# Substitutions in a nanobody against an ATPase with chaperone activity

The target is an ATPase with chaperone activity from Pseudomonadota.

Target sequence: MADDYQIEIPPSFTALYTDARHRLTVPLAWLRERYEVCEDLAQQLIESAQHIHHDLGVPQHEVLQRMQAGLLTPEAGFDAAQGRWVLLRLTELLGWGWDWERG

Starting nanobody, numbered sequentially along the chain: DVQLVESGGGLVQAGGSLRLSCAASGFTVSSYYTYWGRQAPGKGREWVSGINPLTDSTAYASSVKGRFTISRDNAKNTLYLQMNNLKPEDTALYYCARDGFIGIGPDYWGQGTQVTVSS

Predicted complex (target, then binder):
Amino acid sequence: MADDYQIEIPPSFTALYTDARHRLTVPLAWLRERYEVCEDLAQQLIESAQHIHHDLGVPQHEVLQRMQAGLLTPEAGFDAAQGRWVLLRLTELLGWGWDWERG
Amino acid sequence: DVQLVESGGGLVQAGGSLRLSCAASGFTVSSYYTYWGRQAPGKGREWVSGINPLTDSTAYASSVKGRFTISRDNAKNTLYLQMNNLKPEDTALYYCARDGFIGIGPDYWGQGTQVTVSS
């Protein structure tokens, strides 16, 4: 299983670019690069999210909405699926829980 | 060039009202998360209220909820903060800000407008 390397591209990201027959609709190299960019961004946003929440007094839900708005601006260079994936991944990394998505 | 210019501050007695304006240029105010913050002398910056460009939902710091109302006039490209029932602890330099790309934090803010609430 040369390609089955330790959770390099999680199914949640791969699913964004597969058809109904579970085949990739994009080149694998492109998918890998996009995943790495999105995962790296989610990791980088952890400290910013915690600072905005704890030091500036912004409720967790509002922090996520601020970040969603920034991720989905045209200048950010992410499609809507990537932006949502980054936000959900960030929420997971922060441990802010499911309740924030019901907002 | 992106600019944010606040106005409407001043001296007001406790219980009074003020309406702040933030005229934006160089960008469309409805396309970015925009917000009001404030800074009292010798203190850190405090987020007061923001408006989400995707949903138009508004949010408020607990210290101002029920007294302050944020709004936006897209035709004038202007953000507003209606402040009612003002208290001495609301005394601060009030500024508007815009979040930058990726939502990391503000990339532009104005110089602010002073609000002073006397008892």

All structures and outcomes are computed rather than measured, with each effect drawn from a comparison of predicted interfaces.

## Round 1

The binder substitutions are Leu54 to Val in CDR2 and Asp99 to Glu, Ile102 to Lys and Gly103 to Phe in CDR3. Leu54 rests against target Gln68, Ala69 and Leu72, Asp99 forms a salt bridge with target Arg66, and Ile102 meets target Leu41 and Leu45. Gly103 makes only glancing contact.

The variant's predicted affinity is lower than that of the starting design. It cannot be placed reliably on the target, so no single cause emerges.

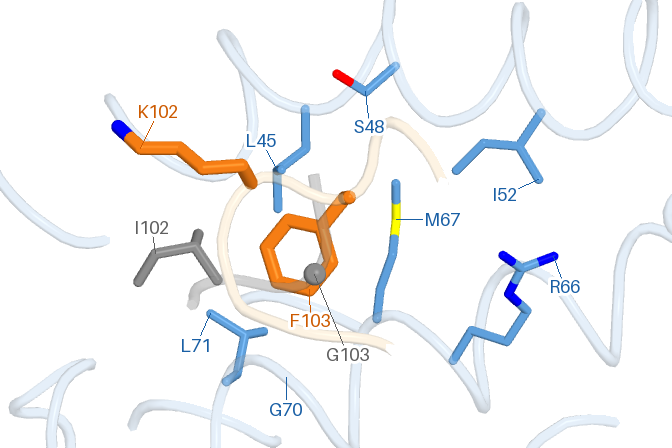
Gly103 to Phe and Ile102 to Lys near target Leu45, Arg66 and Met67, with old side chains gray, new ones orange and target residues blue. These views use one predicted model apiece and draw its polar contacts as dashes; some don't hold up in repeat predictions, and the text doesn't count them.

## Round 2

Binder Tyr33 changes to Thr, Ser57 to Ile, Gly103 to Leu and Ile104 to Val. Tyr33 in CDR1 hydrogen-bonds to target Glu62, and Ser57 in CDR2 to target Gln65, while the other two graze target Ile52.

With these substitutions, the nanobody is predicted to bind more loosely than the starting design. Its position is uncertain, but removing hydrogen-bonding groups may contribute.

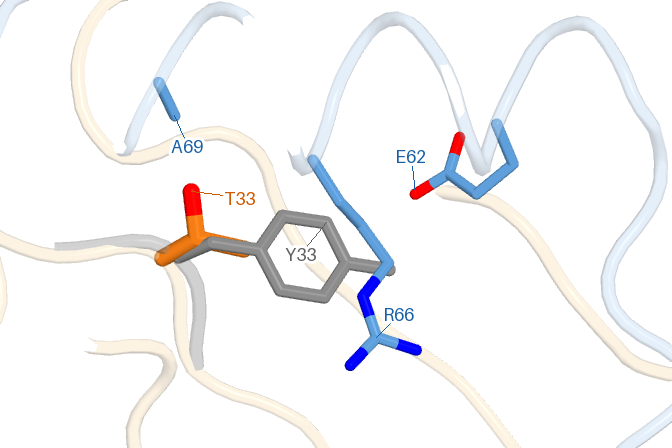
Tyr33 to Thr, overlaid on the earlier pose, with target Glu62, Arg66 and Ala69.

## Round 3

The binder receives Asp56 to Gly in CDR2, with Pro106 to Leu and Asp107 to Pro in CDR3. Neither aspartate has a persistent target contact, and Pro106 only brushes target Arg66.

Predicted affinity after these changes stands below that of the starting design. No dependable binding geometry emerges, and the old contacts do not explain the decline.

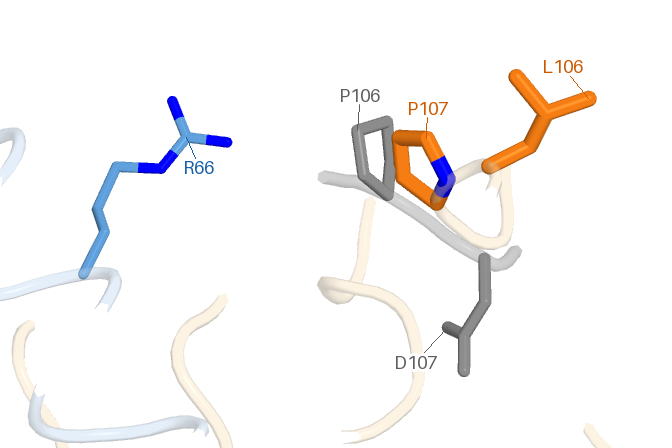
Pro106 to Leu and Asp107 to Pro, overlaid on the earlier pose, with target Arg66.

## Round 4

Binder Tyr32 changes to Arg, Asp99 to Tyr, Ile102 to Val and Pro106 to Ala. Tyr32 in CDR1 skims target Thr73 and Glu75. Asp99 pairs with target Arg66, which Pro106 grazes, and Ile102 contacts target leucines.

If we introduce this set, we expect looser binding than the starting design offers. The new contacts are unresolved, although losing the charge opposite target Arg66 is a plausible cost.

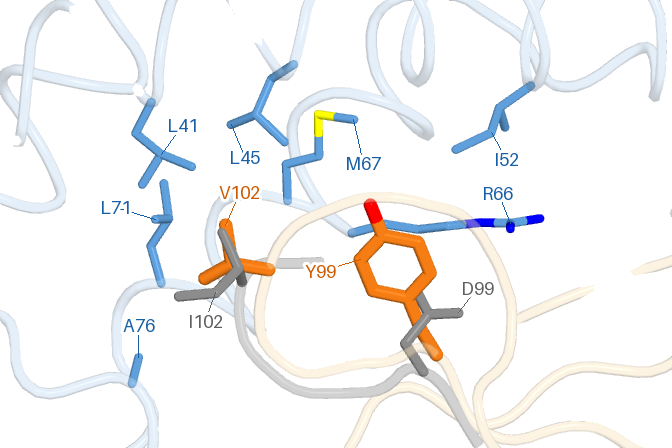
Ile102 to Val and Asp99 to Tyr, with target Leu41, Leu45 and Arg66.

## Round 5

The binder substitutions are Tyr35 to His, Ile102 to Val, Gly103 to Leu and Ile104 to Met. Tyr35 in CDR1 lies against target Arg66, and Ile102 against target Leu41 and Leu45. The other two make marginal contact.

The result is a looser predicted binder than the starting design. Its placement is unreliable, and reshaping three consecutive CDR3 residues may spoil the loop's fit.

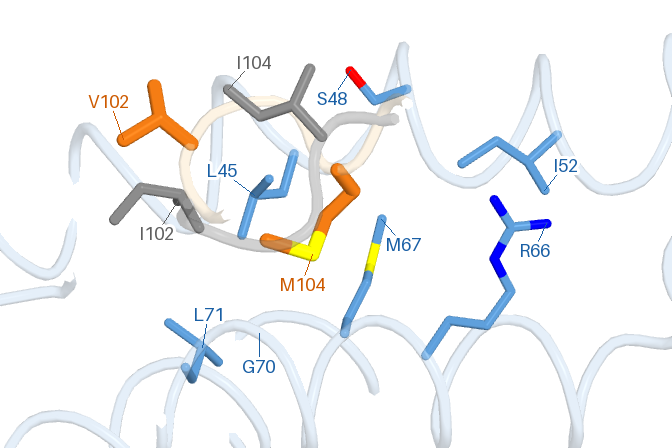
Ile102 to Val and Ile104 to Met, with target Leu45, Ser48 and Ile52.

## Round 6

Binder Tyr32 changes to Arg, Pro53 to Glu and Ile102 to Val. Pro53 in CDR2 sits against target Ala69, Tyr32 lightly touches target Glu75, and Ile102 meets the target leucines.

This variant's computed affinity is lower than the starting design's. The complex is poorly defined, but a charged glutamate may be ill suited to the small nonpolar contact that proline makes.

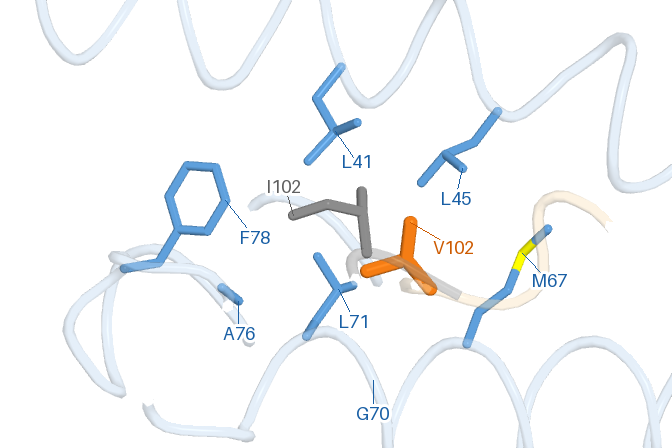
Ile102 to Val, with target Leu41, Leu45 and Phe78.

## Round 7

The binder takes Tyr35 to Thr, Leu54 to Ile and Gly100 to Pro. Tyr35 contacts target Arg66, Leu54 lies along the same helix around target Ala69, and Gly100 in CDR3 grazes target Gly70.

For this combination, the prediction is that it binds more loosely than the starting design. No clear pose results, though a lost aromatic ring or a stiffened CDR3 could be responsible.

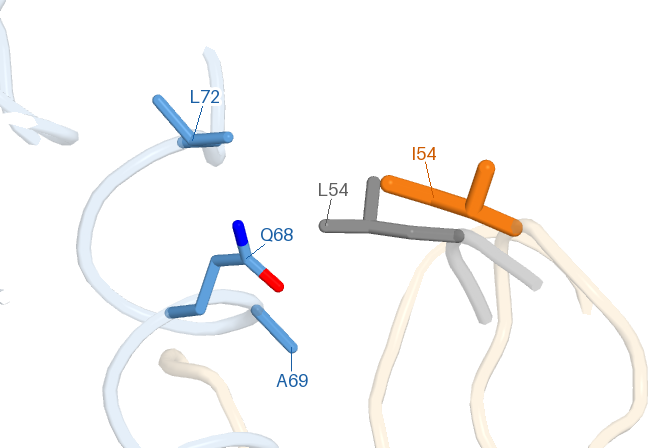
Leu54 to Ile, overlaid on the earlier pose, with target Gln68, Ala69 and Leu72.

## Round 8

The sole substitution is Gly50 to Lys in the binder's CDR2, where glycine makes faint contact with target Glu62.

Modelled affinity after Gly50 to Lys stands below that of the starting design. The lysine's contacts cannot be assigned. It could in principle pair with the glutamate, but may be too long for the available space.

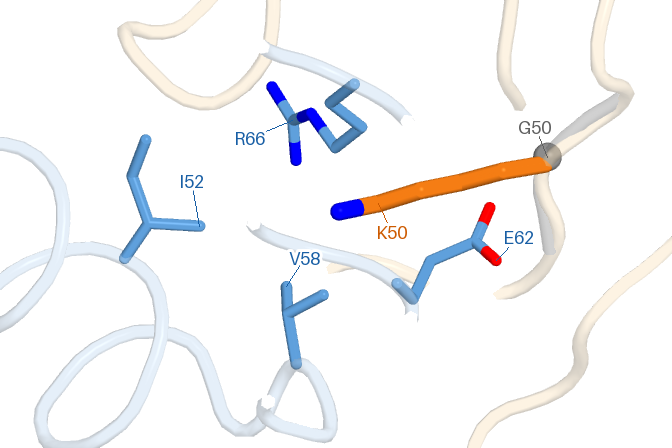
Gly50 to Lys, overlaid on the earlier pose, with target Val58, Glu62 and Arg66.

## Round 9

Binder Tyr33 changes to Glu, Leu54 to Phe, Phe101 to Tyr and Ile102 to Thr. Their main target partners are, respectively, Glu62 and Arg66, the surface around Ala69, Glu75, and Leu41 and Leu45.

If we make these substitutions, we see looser predicted binding than with the starting design. The arrangement is uncertain, but an acid at binder position 33 could repel target Glu62.

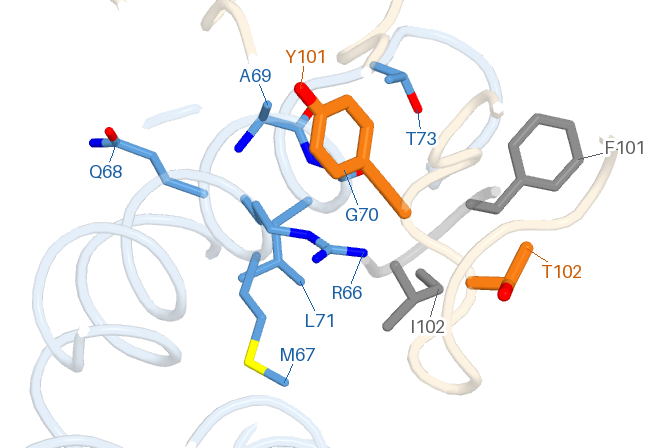
Ile102 to Thr and Phe101 to Tyr, overlaid on the earlier pose, with target Met67, Gly70 and Thr73.

## Round 10

Binder Tyr33 changes to Gln alone. The tyrosine hydrogen-bonds to target Glu62 and leans against both that residue and target Arg66.

The glutamine variant is a looser predicted binder than the starting design and has no well-defined orientation. Since glutamine can also form hydrogen bonds, the ring's shape and reach probably matter.

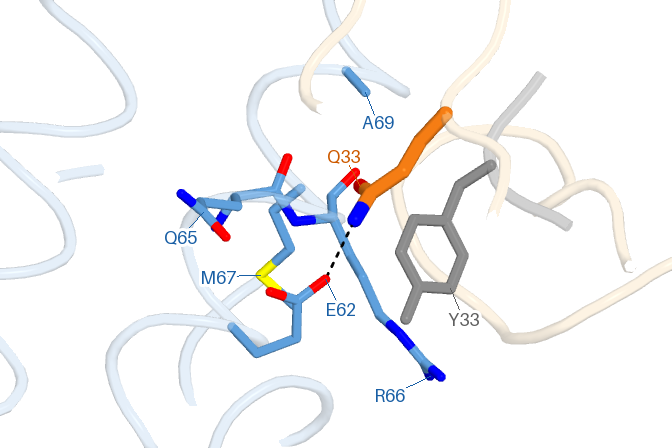
Tyr33 to Gln, with target Glu62, Gln65 and Arg66.

## Round 11

The substitution is Pro106 to Glu in the binder's CDR3, where proline just reaches target Arg66.

The variant's predicted affinity is higher than the starting design's, and Glu106 is carried forward. The glutamate itself has no lasting target contact. Elsewhere, binder framework residue Trp47 gains a backbone-to-backbone hydrogen bond with target Leu56, binder Asp99 settles against target Arg66, and the backbone of binder Gly103 hydrogen-bonds to target Ser48. The benefit therefore seems indirect, perhaps because removing proline lets the loop seat differently.

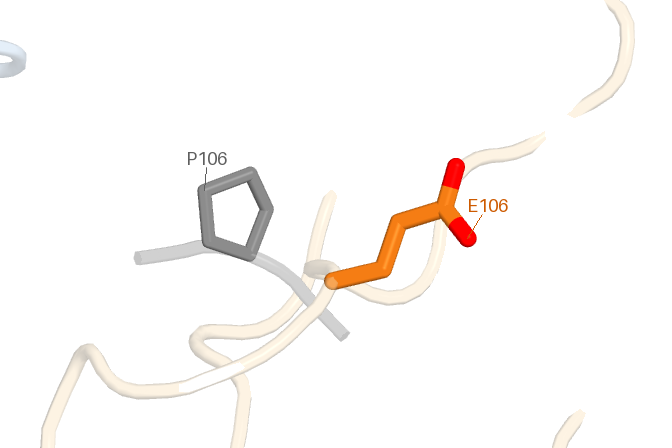
Pro106 to Glu, with the old binder overlaid on the new pose and no target residue near enough to draw.

## Round 12

Binder Tyr33 changes to Met, Leu54 to Gln and Gly103 to Glu. Tyr33 engages target Glu62 and Arg66, Leu54 covers target Gln68, Ala69 and Leu72, and the Gly103 backbone bonds to target Ser48.

With this set, the nanobody is predicted to bind far more loosely than the best design so far. It cannot be positioned with confidence, possibly because contacts in all three CDRs are disturbed together.

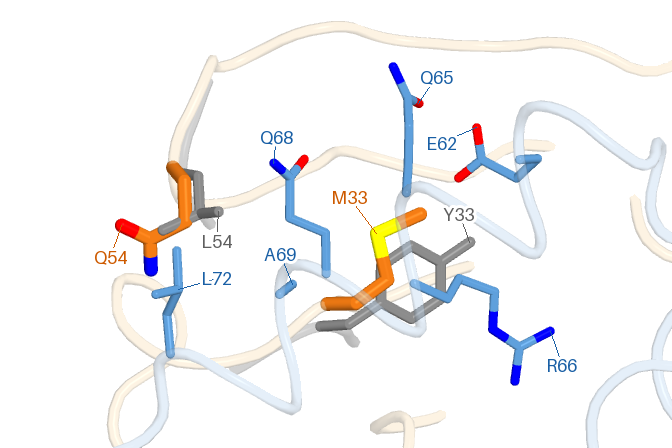
Tyr33 to Met and Leu54 to Gln, with target Glu62, Arg66, Ala69 and Leu72.

## Round 13

The binder receives Tyr32 to Arg, Gly50 to Asn, Phe101 to Pro and Ile102 to Arg. At this stage Tyr32 contacts target Thr73 and hydrogen-bonds to target Glu75, Gly50 grazes target Glu62, and Phe101 meets target Ala76. Ile102 occupies a hydrophobic patch of target Leu41, Leu45, Leu71, Ala76 and Phe78.

Predicted affinity after these substitutions stands above that of the best design so far, and all four are kept. Arg32 and Asn50 touch the target only lightly, Pro101 has no persistent partner, and Arg102 retains only target Ala76. Packing against target Glu62 and Arg66 also diminishes, so the contacts do not explain the gain.

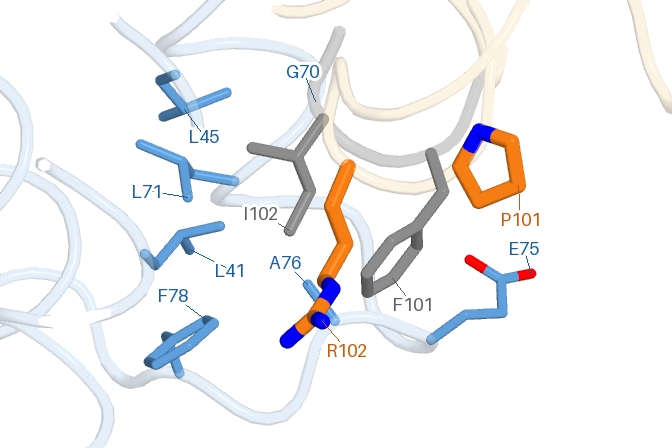
Ile102 to Arg and Phe101 to Pro, with target Leu41, Ala76 and Phe78.

## Round 14

In the binder's CDR2, Asn52 changes to Glu, Leu54 to Ile and Ala59 to Thr. Asn52 skims target Gln65 and Ala69, Leu54 contacts target Gln68, Ala69 and Leu72, and Ala59 abuts target Glu62.

If we introduce all three, we expect much looser binding than with the best design so far. Glu52 and Thr59 hydrogen-bond to target Gln65 and Glu62, respectively, but the binder shifts and Ile54 loses steady contact. Binder Pro53 leaves target Ala69, and the backbone bonds to target Leu56 and Ser48 disappear. The new contacts apparently fail to compensate for the altered seating.

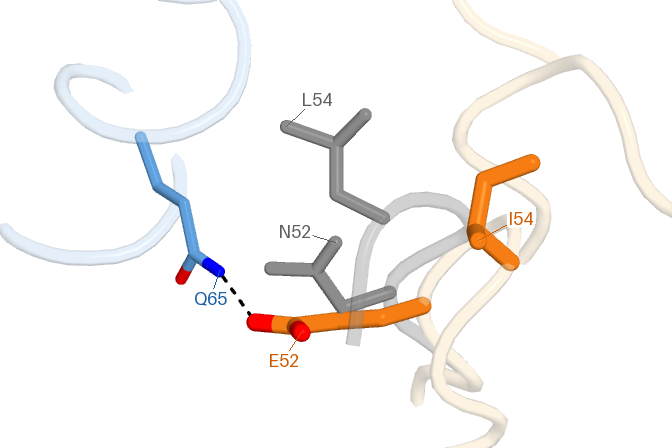
Leu54 to Ile and Asn52 to Glu near target Gln65, with the old binder overlaid on the new pose.

## Round 15

The substitution is Arg102 to Lys in the binder's CDR3, where arginine rests on target Ala76.

The lysine variant is predicted to be about as tight a binder as the best design so far, which keeps Arg102. Lysine makes the same contact, suggesting that either long, positively charged side chain serves in this setting.

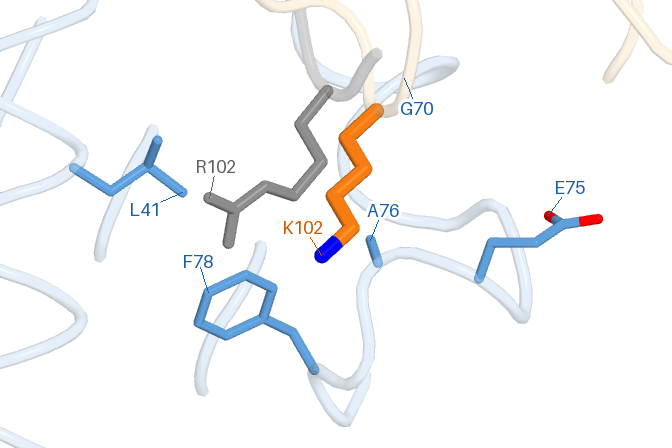
Arg102 to Lys, with target Leu41, Ala76 and Phe78.

## Round 16

Binder Arg32 changes to Tyr, Gly103 to Phe and Asp107 to Pro. Arg32 brushes target Thr73 and Glu75, the Gly103 backbone bonds to target Ser48, and Asp107 now forms a salt bridge with target Arg66.

This variant's computed affinity is higher than that of the best design so far, and all three substitutions are carried forward. Tyr32 lies against target Thr73 and Glu75, Phe103 fits against target Leu45, Arg66, Met67 and Gly70, and Pro107 has no stable contact. Binder Tyr35 gains packing and a hydrogen bond with target Arg66, and binder Arg98 forms a salt bridge with target Glu75.

Added aromatic packing may outweigh the lost interactions, although no substitution is isolated. Phe103 and Pro107 also appear in the weaker predicted binders of rounds 1 and 3, respectively, so the accompanying residues probably matter.

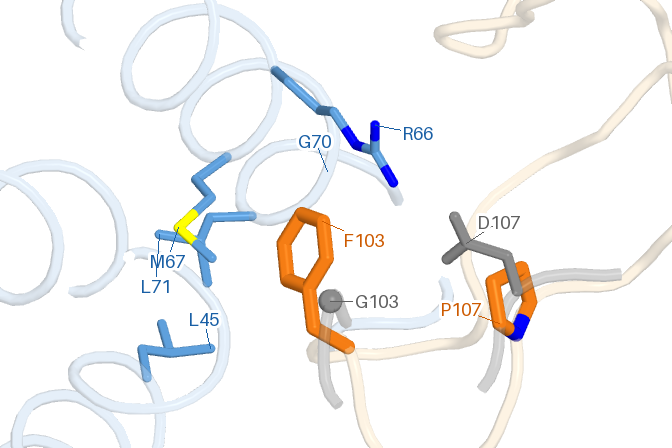
Gly103 to Phe and Asp107 to Pro, with target Leu45, Arg66, Met67 and Gly70.

## Round 17

Binder Tyr33 changes to Ala. The tyrosine hydrogen-bonds to target Glu62 and spans target Glu62, Arg66 and Ala69 along one helix face.

With Ala33, the nanobody is predicted to bind far more loosely than the best design so far. Alanine reaches only target Arg66. Despite some gains in CDR3, binder Tyr35 loses its hydrogen bond to that arginine, and binder Asn50 its packing against target Glu62. The ring likely both grips the helix and supports neighbouring contacts.

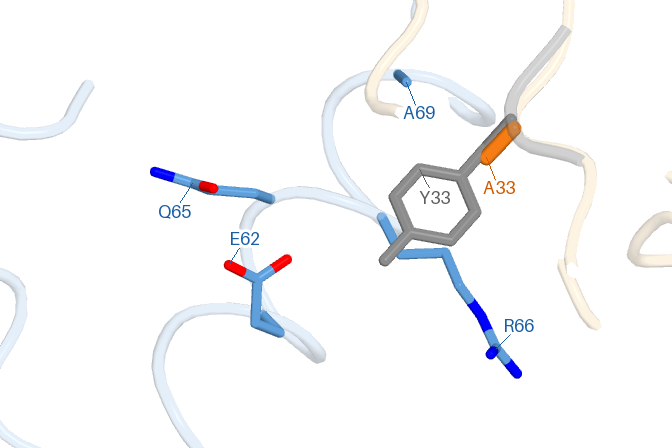
Tyr33 to Ala, with target Glu62, Arg66 and Ala69.

## Round 18

The binder substitutions are Asn50 to Ser, Ser57 to Thr, Arg102 to Tyr and Phe103 to Glu. Asn50 hydrogen-bonds to target Glu62, while Ser57 has no regular partner. Arg102 contacts target Leu41, Ala76 and Phe78 and bonds to the target Ala76 backbone, near the like charge of target Arg34. Phe103 lies against target Leu45, Arg66, Met67 and Gly70.

Predicted affinity after these changes stands far below that of the best design so far. Ser50 preserves the hydrogen bond, Thr57 grazes target Gln65, and Tyr102 keeps the packing without the backbone bond. Glu103 only skims target Leu45 and Ser48. Exchanging a well-packed ring for a charge is a likely cause, though it is not tested alone.

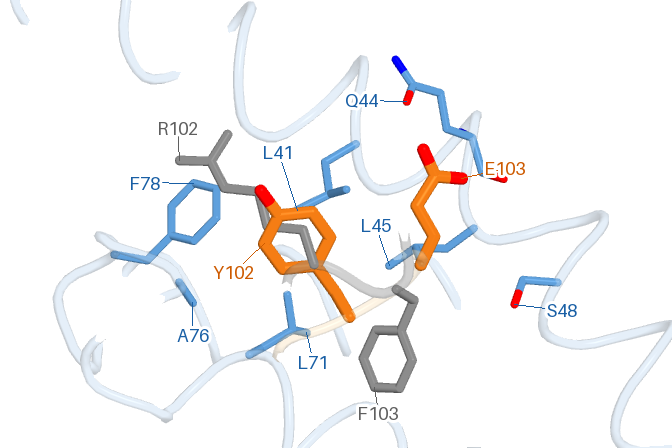
Arg102 to Tyr and Phe103 to Glu, with target Leu41, Leu45, Ala76 and Phe78.

## Final design and what the target favors

The best design overall comes from round 16 and carries Gly50 to Asn, Phe101 to Pro, Ile102 to Arg, Gly103 to Phe, Pro106 to Glu and Asp107 to Pro. It is predicted to bind far better than the starting design, with moderate confidence in the modelled interface.

Final sequence: DVQLVESGGGLVQAGGSLRLSCAASGFTVSSYYTYWGRQAPGKGREWVSNINPLTDSTAYASSVKGRFTISRDNAKNTLYLQMNNLKPEDTALYYCARDGPRFIGEPYWGQGTQVTVSS

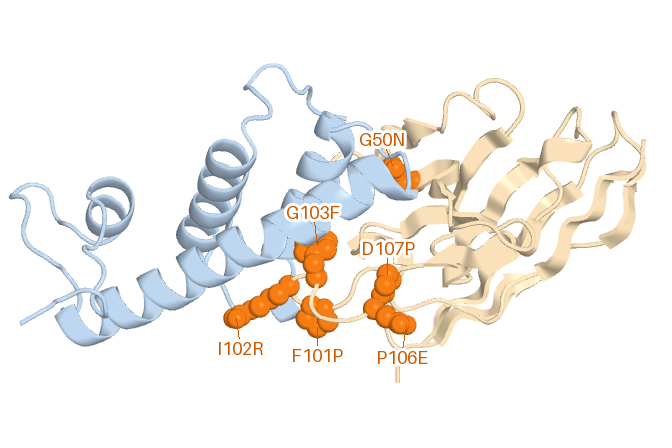
The final complex, with the target pale blue, the binder pale orange and side chains that differ from the start as orange spheres.

The predictions favor a binder centred on the target helix bearing Glu62, Arg66 and Ala69. Tyrosine at binder position 33 is the clearest preference, since every variant replacing it fares worse, including two single substitutions. Binder Tyr35 and Asp99 offer target Arg66 a hydrogen bond and a complementary charge. Compact binder residues Asn50 and Ala59 meet target Glu62, and nonpolar Pro53 and Leu54 cover target Ala69. At the edges, binder Trp47 holds target Leu56, Val58 and Pro59, while binder Tyr32 and Arg98 engage target Glu75.

In the binder's CDR3, the predictions favor glutamate over proline at 106, apparently indirectly. They also support phenylalanine at 103, between target Leu45 and Met67, though only in combination, and accept arginine or lysine at 102 beside target Ala76. They disfavor lysine at binder position 50 and removal of the Tyr33 ring. On the weaker evidence of combined substitutions, they also argue against glutamate at 103, replacement of binder Leu54 or Asp99, and CDR2 changes that add hydrogen bonds at the expense of packing along the target helix.